Designing a minibinder against a Sphingobacteriaceae dehydrogenase protein

The surface this binder covers is an exposed beta-strand edge, flanked by helices and loops. It belongs to a D-isomer specific 2-hydroxyacid dehydrogenase catalytic domain-containing protein from Sphingobacteriaceae. All structures and binding effects described here are computed, not measured.

Target sequence: MKATAYSINVDEKEHLVRSNAKTHDLTLISNALNASTLPYCAGKTVIIISGTDVLDKSLLISLKQMGVKHVITRSKSTAHIDLASAAELGIKVANNPSNDQSIENTAKQTIHNLDLWEAGRCVGRACCCHDCISTNKHDTEEI

Starting binder, 75 residues: GLKLSKEMVKKIKSLNDDVRVYENEFGEIYIKKGGIALVKIINDILILDMNGLSKEDQELALKLTIAVDKYKDEQ

Folding the sequences together gives this model.
């Protein structure tokens, strides 16, 4: 997978570099995702964000236009993401569902989410597939 | 790890006269302007921090990122 990660501090960079083990094509940016940093995802299909990076409809439209198909938030909460707009745009979203929100485990979960999408699998409760949305069922999820 | 060819280093330097390319004993690559790293390459990962960069240097960092990403895809 080709991904750009935003809002990455020094400790997070080290853990992501180690956990990735040269598997995915990553770019890591200390800066938050906004209009001025958006171009750094050019040629990438995945965006990795923090719980402090707000994805409103306007940003999601811009990400779609850049060719982004997937969003990973490193957080358990997805409250900062307009999931309805992501679904309308065909952008799949994954979170970190673990009770262990340590930097090390969050990095491992981020790489695991990339591995699952490269294998063509749905990831997390935030997976916005047609069947998941249309059934309104309680989803079963394997992570 | 990723190694920049002689041709790629020349291409990087052509984007701005003040850009220099360094490699340390760990194989980490630093693309610098005026002593400030615009792009770091560590274990094939591009690492950027635009805090404190001028708008001109941010635009240069973007051009460098695009060029290195294209080079990585060609390897």
């Amino acid at each position: 997978m080709k991904a750009t990660a935003y809002s990455i501090n020094v400790d997070e960079k080290e853990h992501l570099v180690r956990s990735n083990a040269k598997t995915h094509d990553l770019t890591l940016i200390s800066n938050a995702l906004n209009a001025s940093t958006l171009p750094y995802c050019a040629g990438k299909t995945v965006i990795i964000i923090s719980g402090t990076d707000v994805l409103d409809k306007s940003l999601l439209i811009s990400l779609k236009q850049m060719g982004v198909k997937h969003v990973i938030t490193r957080s358990k909460s997805t409250a900062h993401i307009d999931l309805a707009s992501a679904a309308e745009l065909g952008i799949k979203v994954a979170n970190n569902p673990s009770n262990d929100q340590s930097i090390e485990n969050t990095a491992k979960q981020t790489i695991h989410n990339l591995d699952l999408w490269e294998a063509g699998r749905c990831v997390g409760r935030a997976c916005c597939c047609h069947d998941c949305i249309s059934t309104n069922k309680h989803d079963t999820e394997e992570i | 790890g990723l190694k920049l060819s002689k041709e790629m280093v020349k291409k990087i330097k052509s984007l701005n006269d003040d850009v220099r390319v360094y490699e340390n004993e760990f194989g980490e690559i630093y693309i610098k302007k005026g002593g400030i790293a615009l792009v770091k390459i560590i274990n094939d990962i591009l690492i950027l921090d635009m805090n404190g960069l001028s708008k001109e240097d941010q635009e240069l960092a973007l051009k460098l990122t695009i060029a290195v990403d294209k080079y990585k895809d060609e390897q």

The binder's fourth strand, residues 45 to 48, pairs with the backbone of target Leu26, Leu28 and Ser30. Its second helix runs past target Tyr40 toward the target's charged Lys44, Asp25 and Lys2. Each design makes substitutions in the running best, initially the starting binder, and is compared with it.

1. Thr65 to Lys changes a second-helix residue that only grazes target Tyr40. With this substitution, recognition of the target is predicted to improve. Lys65 rests on target Thr27 and hydrogen bonds to the backbone of target Tyr40 and Ala42, which probably outweighs having target Lys44, a like charge, nearby. This design becomes the running best.

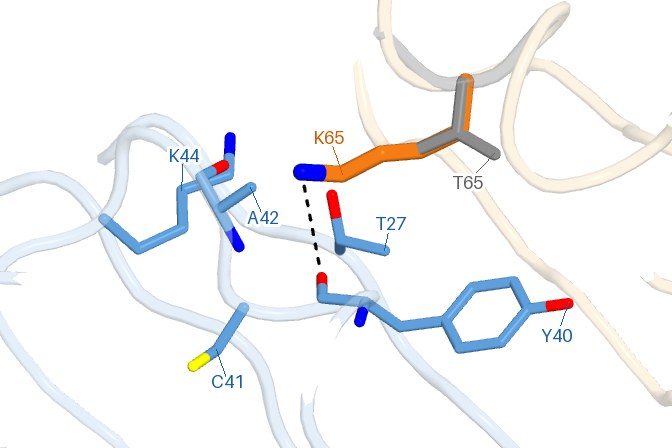
Thr65 to Lys, with the old side chain gray, the new one orange, and target Thr27, Tyr40, Cys41, Ala42 and Lys44 blue. Dashes in these pictures mark polar contacts in a single prediction; only those that persist from model to model count as bonds in the text.

2. Met50 to Glu alters the loop after the pairing strand, where methionine lies against target Ile29, Asn31 and Tyr40. The substitution greatly weakens predicted binding. Glu50 keeps those neighbours and adds hydrogen bonds to target Ser30, but binder Asp49 turns from Ser30 to target Lys13, and binder Asn51 releases target Asn31. In this setting, rearranging the loop may cost more than the new bonds repay.

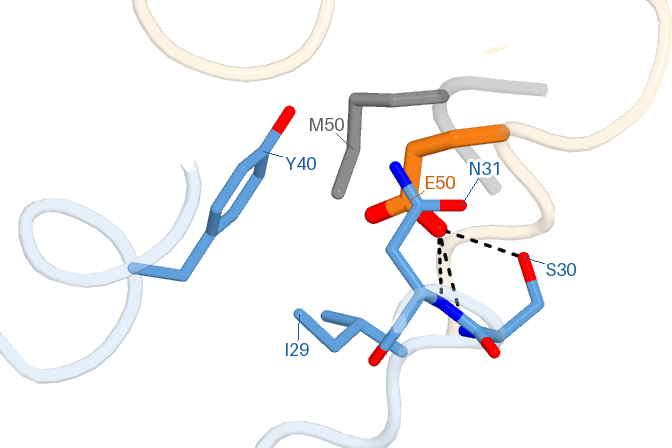
Met50 to Glu beside target Ile29, Ser30, Asn31 and Tyr40.

3. Lys65 to His replaces the side chain bonded to the backbone of target Tyr40 and Ala42. This binder is expected to stick worse than the running best. It docks differently, with His65 touching and hydrogen bonding to target Lys13. The shorter ring probably cannot reproduce lysine's reach.

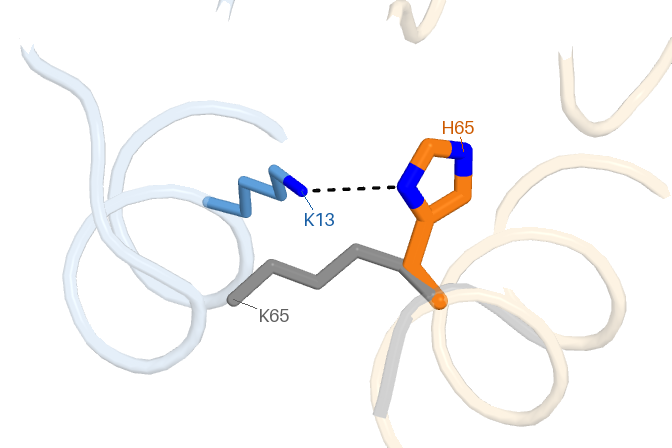
Lys65 to His with target Lys13, the earlier binder overlaid on the new pose.

4. Met50 to Thr, Ile66 to Lys and Asp73 to Glu come together. Met50 touches target Ile29, Asn31 and Tyr40, Ile66 has no lasting partner, and Asp73 pairs with target Lys2. For this combination, computed binding is much lower. Thr50 hydrogen bonds to Asn31 and still touches Tyr40 but leaves Ile29, Lys66 brushes target Ala42, and Glu73 keeps the salt bridge. Reduced loop packing may contribute, though no substitution is isolated.

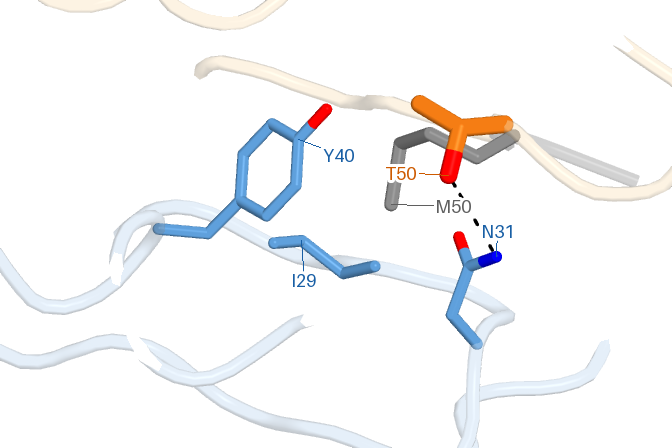
Met50 to Thr beside target Ile29, Asn31 and Tyr40.

5. Leu62 to Val shortens a helix side chain seated on target Pro39 and Tyr40. Grafting it onto the running best sharply loosens the predicted grip, and no reliable bound arrangement emerges. Valine probably falls short of this hydrophobic patch, and its branching near the backbone suits helices less well.

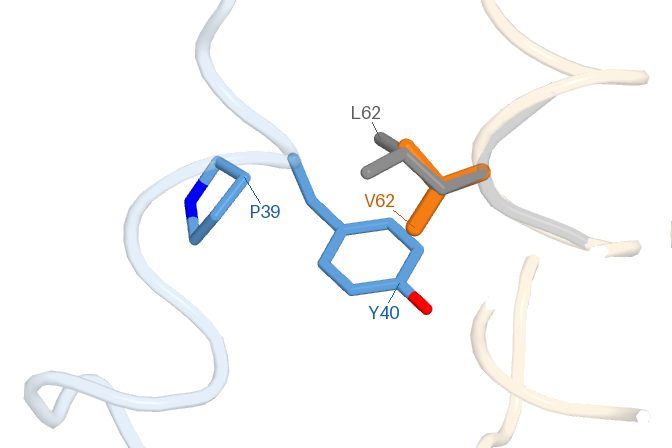
Leu62 to Val overlaid on the earlier pose, with target Pro39 and Tyr40.

6. Gly1 to Leu, Asn51 to Arg and Leu62 to Ser change residues that respectively skim target Lys22, hydrogen bond to target Asn31, and cover target Pro39 and Tyr40. Should all three be made, recognition is expected to deteriorate severely. The binder cannot be placed with confidence. Losing Leu62 is a plausible cause, given design 5, but the other changes may also matter.

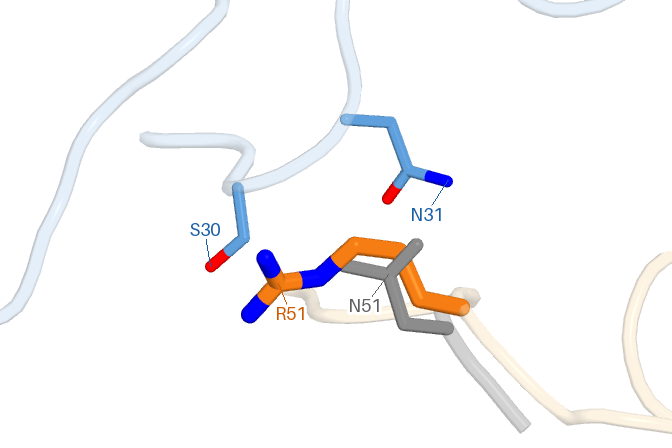
Asn51 to Arg near target Ser30 and Asn31.

7. Gly1 to Gln, Gln58 to Leu and Asp73 to Gln involve a glancing contact with target Lys22, a backbone hydrogen bond to target Tyr40 and a salt bridge with target Lys2. Together they weaken modelled binding. The first two contacts survive, but Gln73 hardly reaches Lys2. The lost charge pair may be responsible, despite new contacts from binder Asp44 to target Lys22 and binder Asp49 to target Ser30.

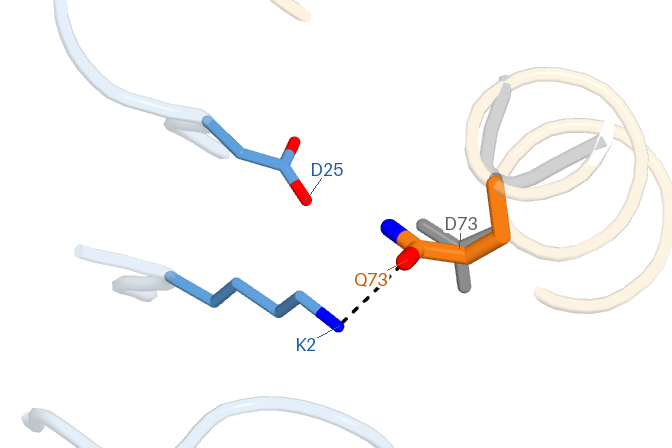
Asp73 to Gln beside target Lys2 and Asp25.

8. Asn43 to Trp enlarges a residue in the loop before the pairing strand, lying against target Val17 and Lys22. The binder bearing it is predicted to stick far worse than the running best. Its placement is uncertain, so crowding by the bulky indole is only a possible explanation.

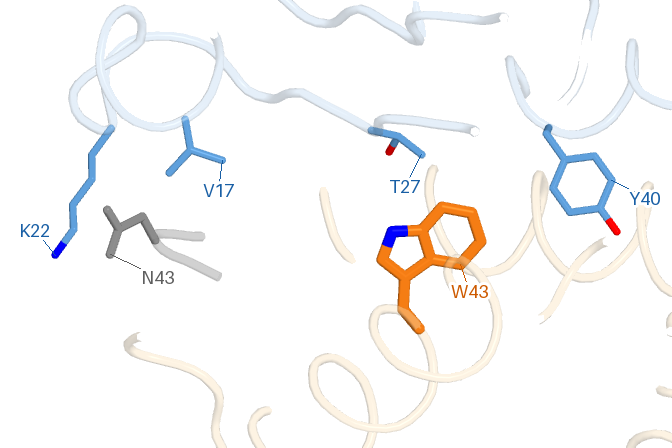
Asn43 to Trp overlaid on the earlier pose, with target Val17, Lys22, Thr27 and Tyr40.

9. Ile47 to Leu, Lys65 to Ser and Asp69 to Phe span strand and helix. Ile47 touches target Lys13 and Leu28, Lys65 bonds to target Tyr40 and Ala42, and Asp69 pairs with target Lys44. For this set, predicted binding is far lower, with no dependable docking. Removing the helix's polar links is a likely burden, though the effects cannot be separated.

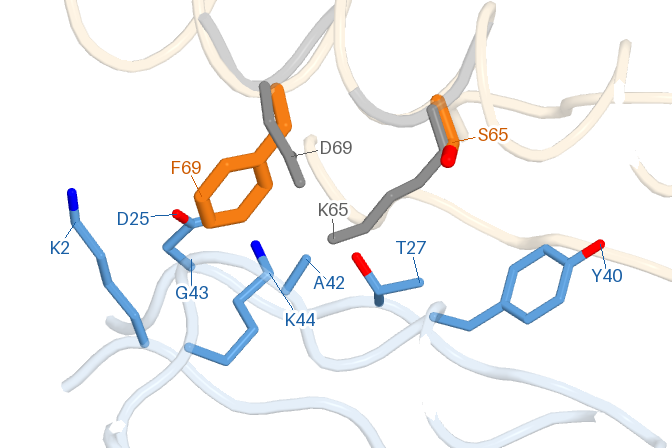
Asp69 to Phe and Lys65 to Ser overlaid on the earlier pose, near target Asp25, Tyr40, Ala42 and Lys44.

10. Lys65 to Val exchanges the residue touching target Thr27, Tyr40 and Ala42 for a short hydrophobic one. Adding it to the running best greatly loosens the computed grip. No convincing complex results, presumably because valine's side chain can neither reach the target backbone nor donate hydrogen bonds.

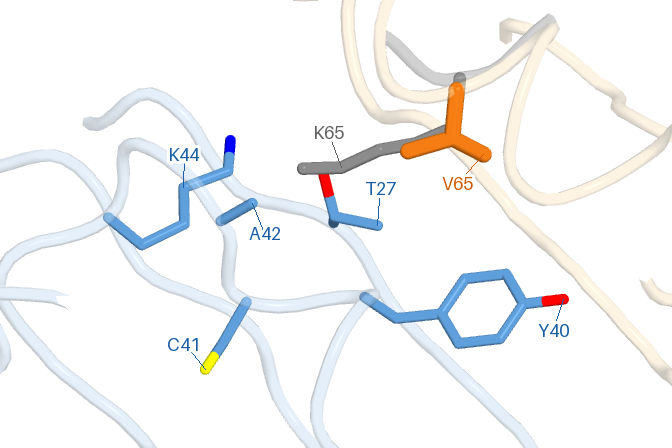
Lys65 to Val near target Thr27, Tyr40, Ala42 and Lys44.

11. Ile45 to Val trims a strand residue nestled among target Val17, Asn20, Leu26 and Leu28. Should it be made, recognition is predicted to improve. Val45 gives up Asn20 but keeps the hydrophobic partners, while binder Asp44 meets target Lys22 and binder Met50 leaves target Ile29. The smaller side chain may let the strand settle more comfortably. Val45 joins Lys65 in the running best.

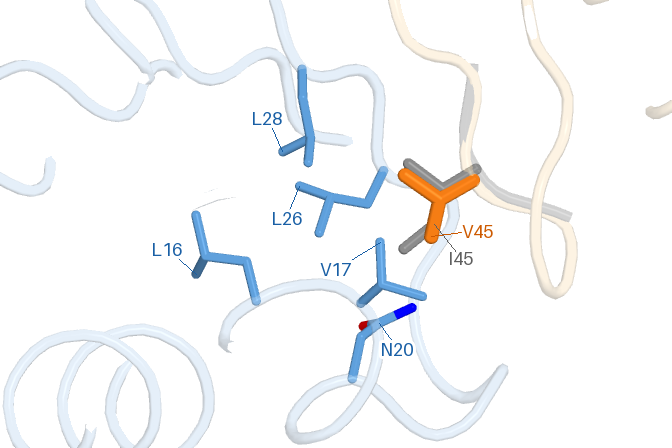
Ile45 to Val among target Leu16, Val17, Asn20, Leu26 and Leu28.

12. Asn43 to Asp puts a charge on the loop residue touching target Val17 and Lys22. It leaves predicted binding essentially unchanged. Aspartate has a similar shape and keeps the same contacts, suggesting that size matters more than charge here. The running best retains Asn43.

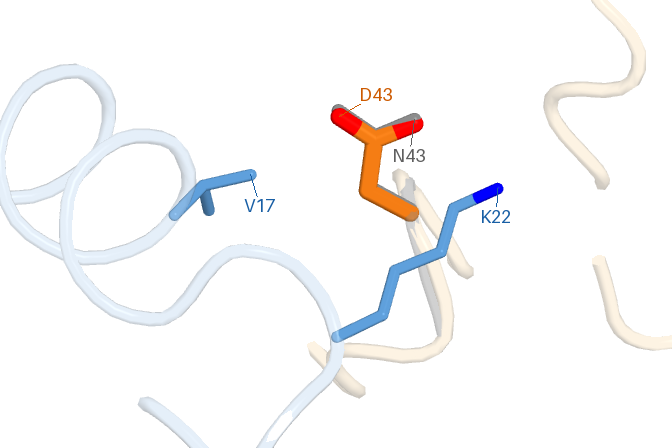
Asn43 to Asp beside target Val17 and Lys22.

13. Leu46 to Tyr, Leu48 to Val and Lys65 to Asn come together. The leucines pair with the target strand and touch target Thr27 and Tyr40 respectively, while Lys65 bonds to target Tyr40 and Ala42. This binder is expected to stick much worse than the running best, and has no trustworthy placement. Losing lysine could suffice, as in designs 3 and 10, but the strand changes may contribute.

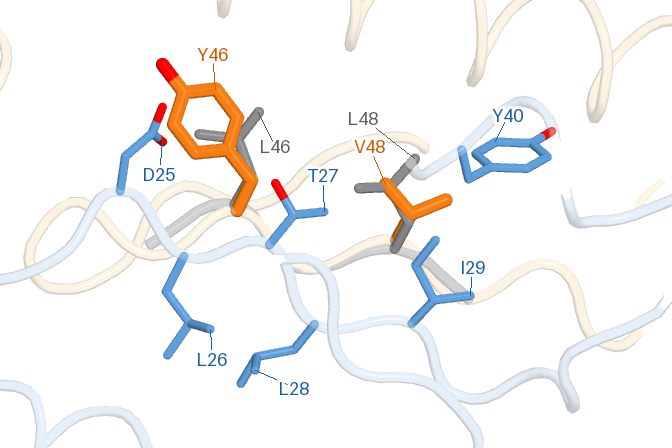
Leu48 to Val and Leu46 to Tyr overlaid on the earlier pose, with target Asp25 through Ile29 and Tyr40.

14. Asn43 to Asp, Met50 to Glu and Ala61 to Met alter two loops and the helix. Asn43 touches target Val17 and Lys22, Met50 touches target Asn31 and Tyr40, and Ala61 makes no consistent contact. For this trio, computed binding is higher. Asp43 and Glu50 keep those partners, Glu50 adds a hydrogen bond to Tyr40, and Met61 leans on the same tyrosine. Binder Leu48 also gains target Thr27 and Ile29. Closer enclosure of Tyr40 may explain the contrast with design 2, though no substitution earns sole credit. All three enter the running best.

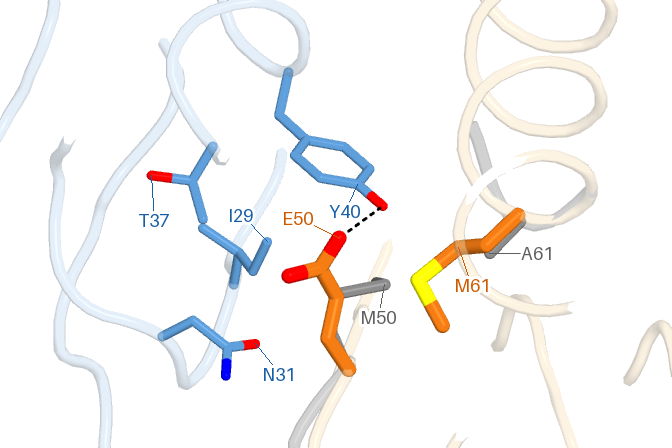
Met50 to Glu and Ala61 to Met near target Ile29, Asn31, Thr37 and Tyr40.

15. Asp49 to Ser changes the loop residue resting on target Ser30. Grafting it onto the running best markedly loosens the modelled grip. Ser49 only skims target Ser30 and Asn31, and binder Leu48 and Glu50 lose their respective backbone hydrogen bonds to those residues. Aspartate seems to hold this end of the strand in position.

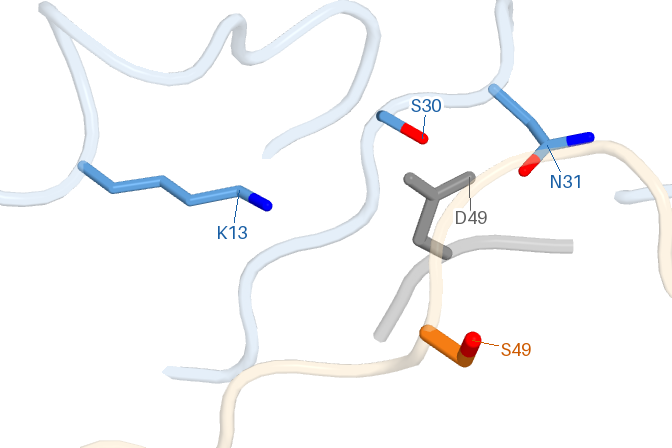
Asp49 to Ser near target Lys13, Ser30 and Asn31.

16. Ile42 to Leu, Glu50 to Met and Lys65 to Ser replace a third-strand residue grazing target Val17 and the side chains hydrogen bonded to target Tyr40. With all three made, predicted recognition deteriorates greatly. The binder shifts: Met50 lands among target Val17, Asn20, Leu26 and Leu28, Ser65 meets target Lys13, and Leu42 brushes Tyr40. Losing the polar anchors around the tyrosine may permit this slide.

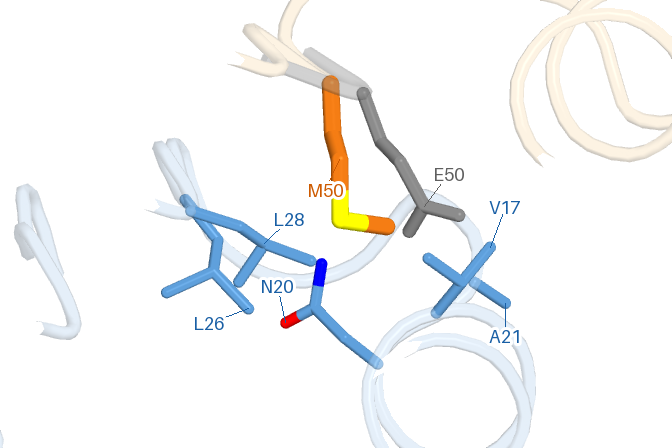
Glu50 to Met near target Val17, Asn20, Leu26 and Leu28, the earlier binder overlaid on the new pose.

17. Leu46 to Trp enlarges a strand residue that covers target Thr27 and pairs with target Leu26 and Leu28. The substitution strongly weakens predicted binding. Trp46 preserves these contacts, but binder Lys65 abandons the backbone of target Tyr40 and Ala42 for Thr27, and binder Gln58 loses its bond to Tyr40. The large ring probably displaces the neighbouring helix.

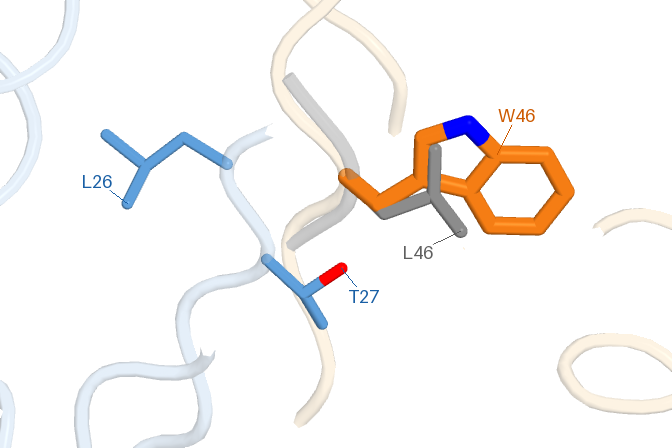
Leu46 to Trp beside target Leu26 and Thr27.

The overall best is design 14, carrying Asn43 to Asp, Ile45 to Val, Met50 to Glu, Ala61 to Met and Thr65 to Lys. It is predicted to bind far better than the starting binder, with a confidently modelled interface.

Final sequence: GLKLSKEMVKKIKSLNDDVRVYENEFGEIYIKKGGIALVKIIDDVLILDENGLSKEDQELMLKLKIAVDKYKDEQ

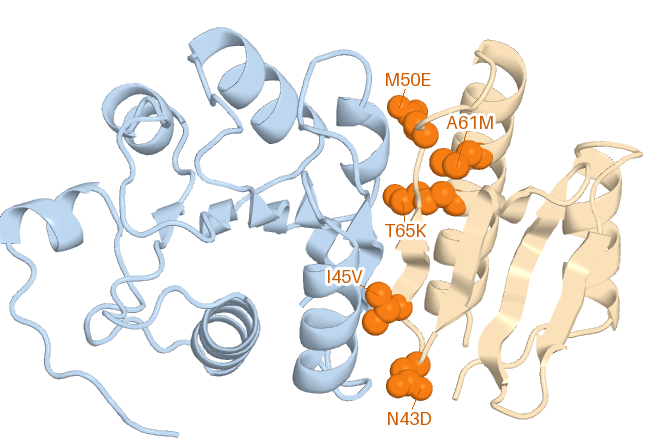
The final complex, with the target pale blue, the binder pale orange and side chains that differ from the start as orange spheres.

The predictions favor a binder that pairs with the target's strand edge through Leu46 and Leu48. Along that strand, they prefer a compact valine at 45 against target Val17, Leu26 and Leu28, with a small asparagine or aspartate at 43 and aspartate at 49 in the flanking loops.

They also favor surrounding target Tyr40. Binder position 62 calls for leucine's hydrophobic reach, and position 65 for lysine's long hydrogen-bond donor aimed at the target backbone. Glu50 and Met61 are supported only as part of a combination. Farther along the helix, binder Asp69, Lys72 and Asp73 complement target Lys44, Asp25 and Lys2, though their separate contributions are untested. The predictions argue against tryptophan at 43 or 46, shorter side chains at 49, 62 or 65, and changes that keep local contacts while disturbing neighbouring hydrogen bonds.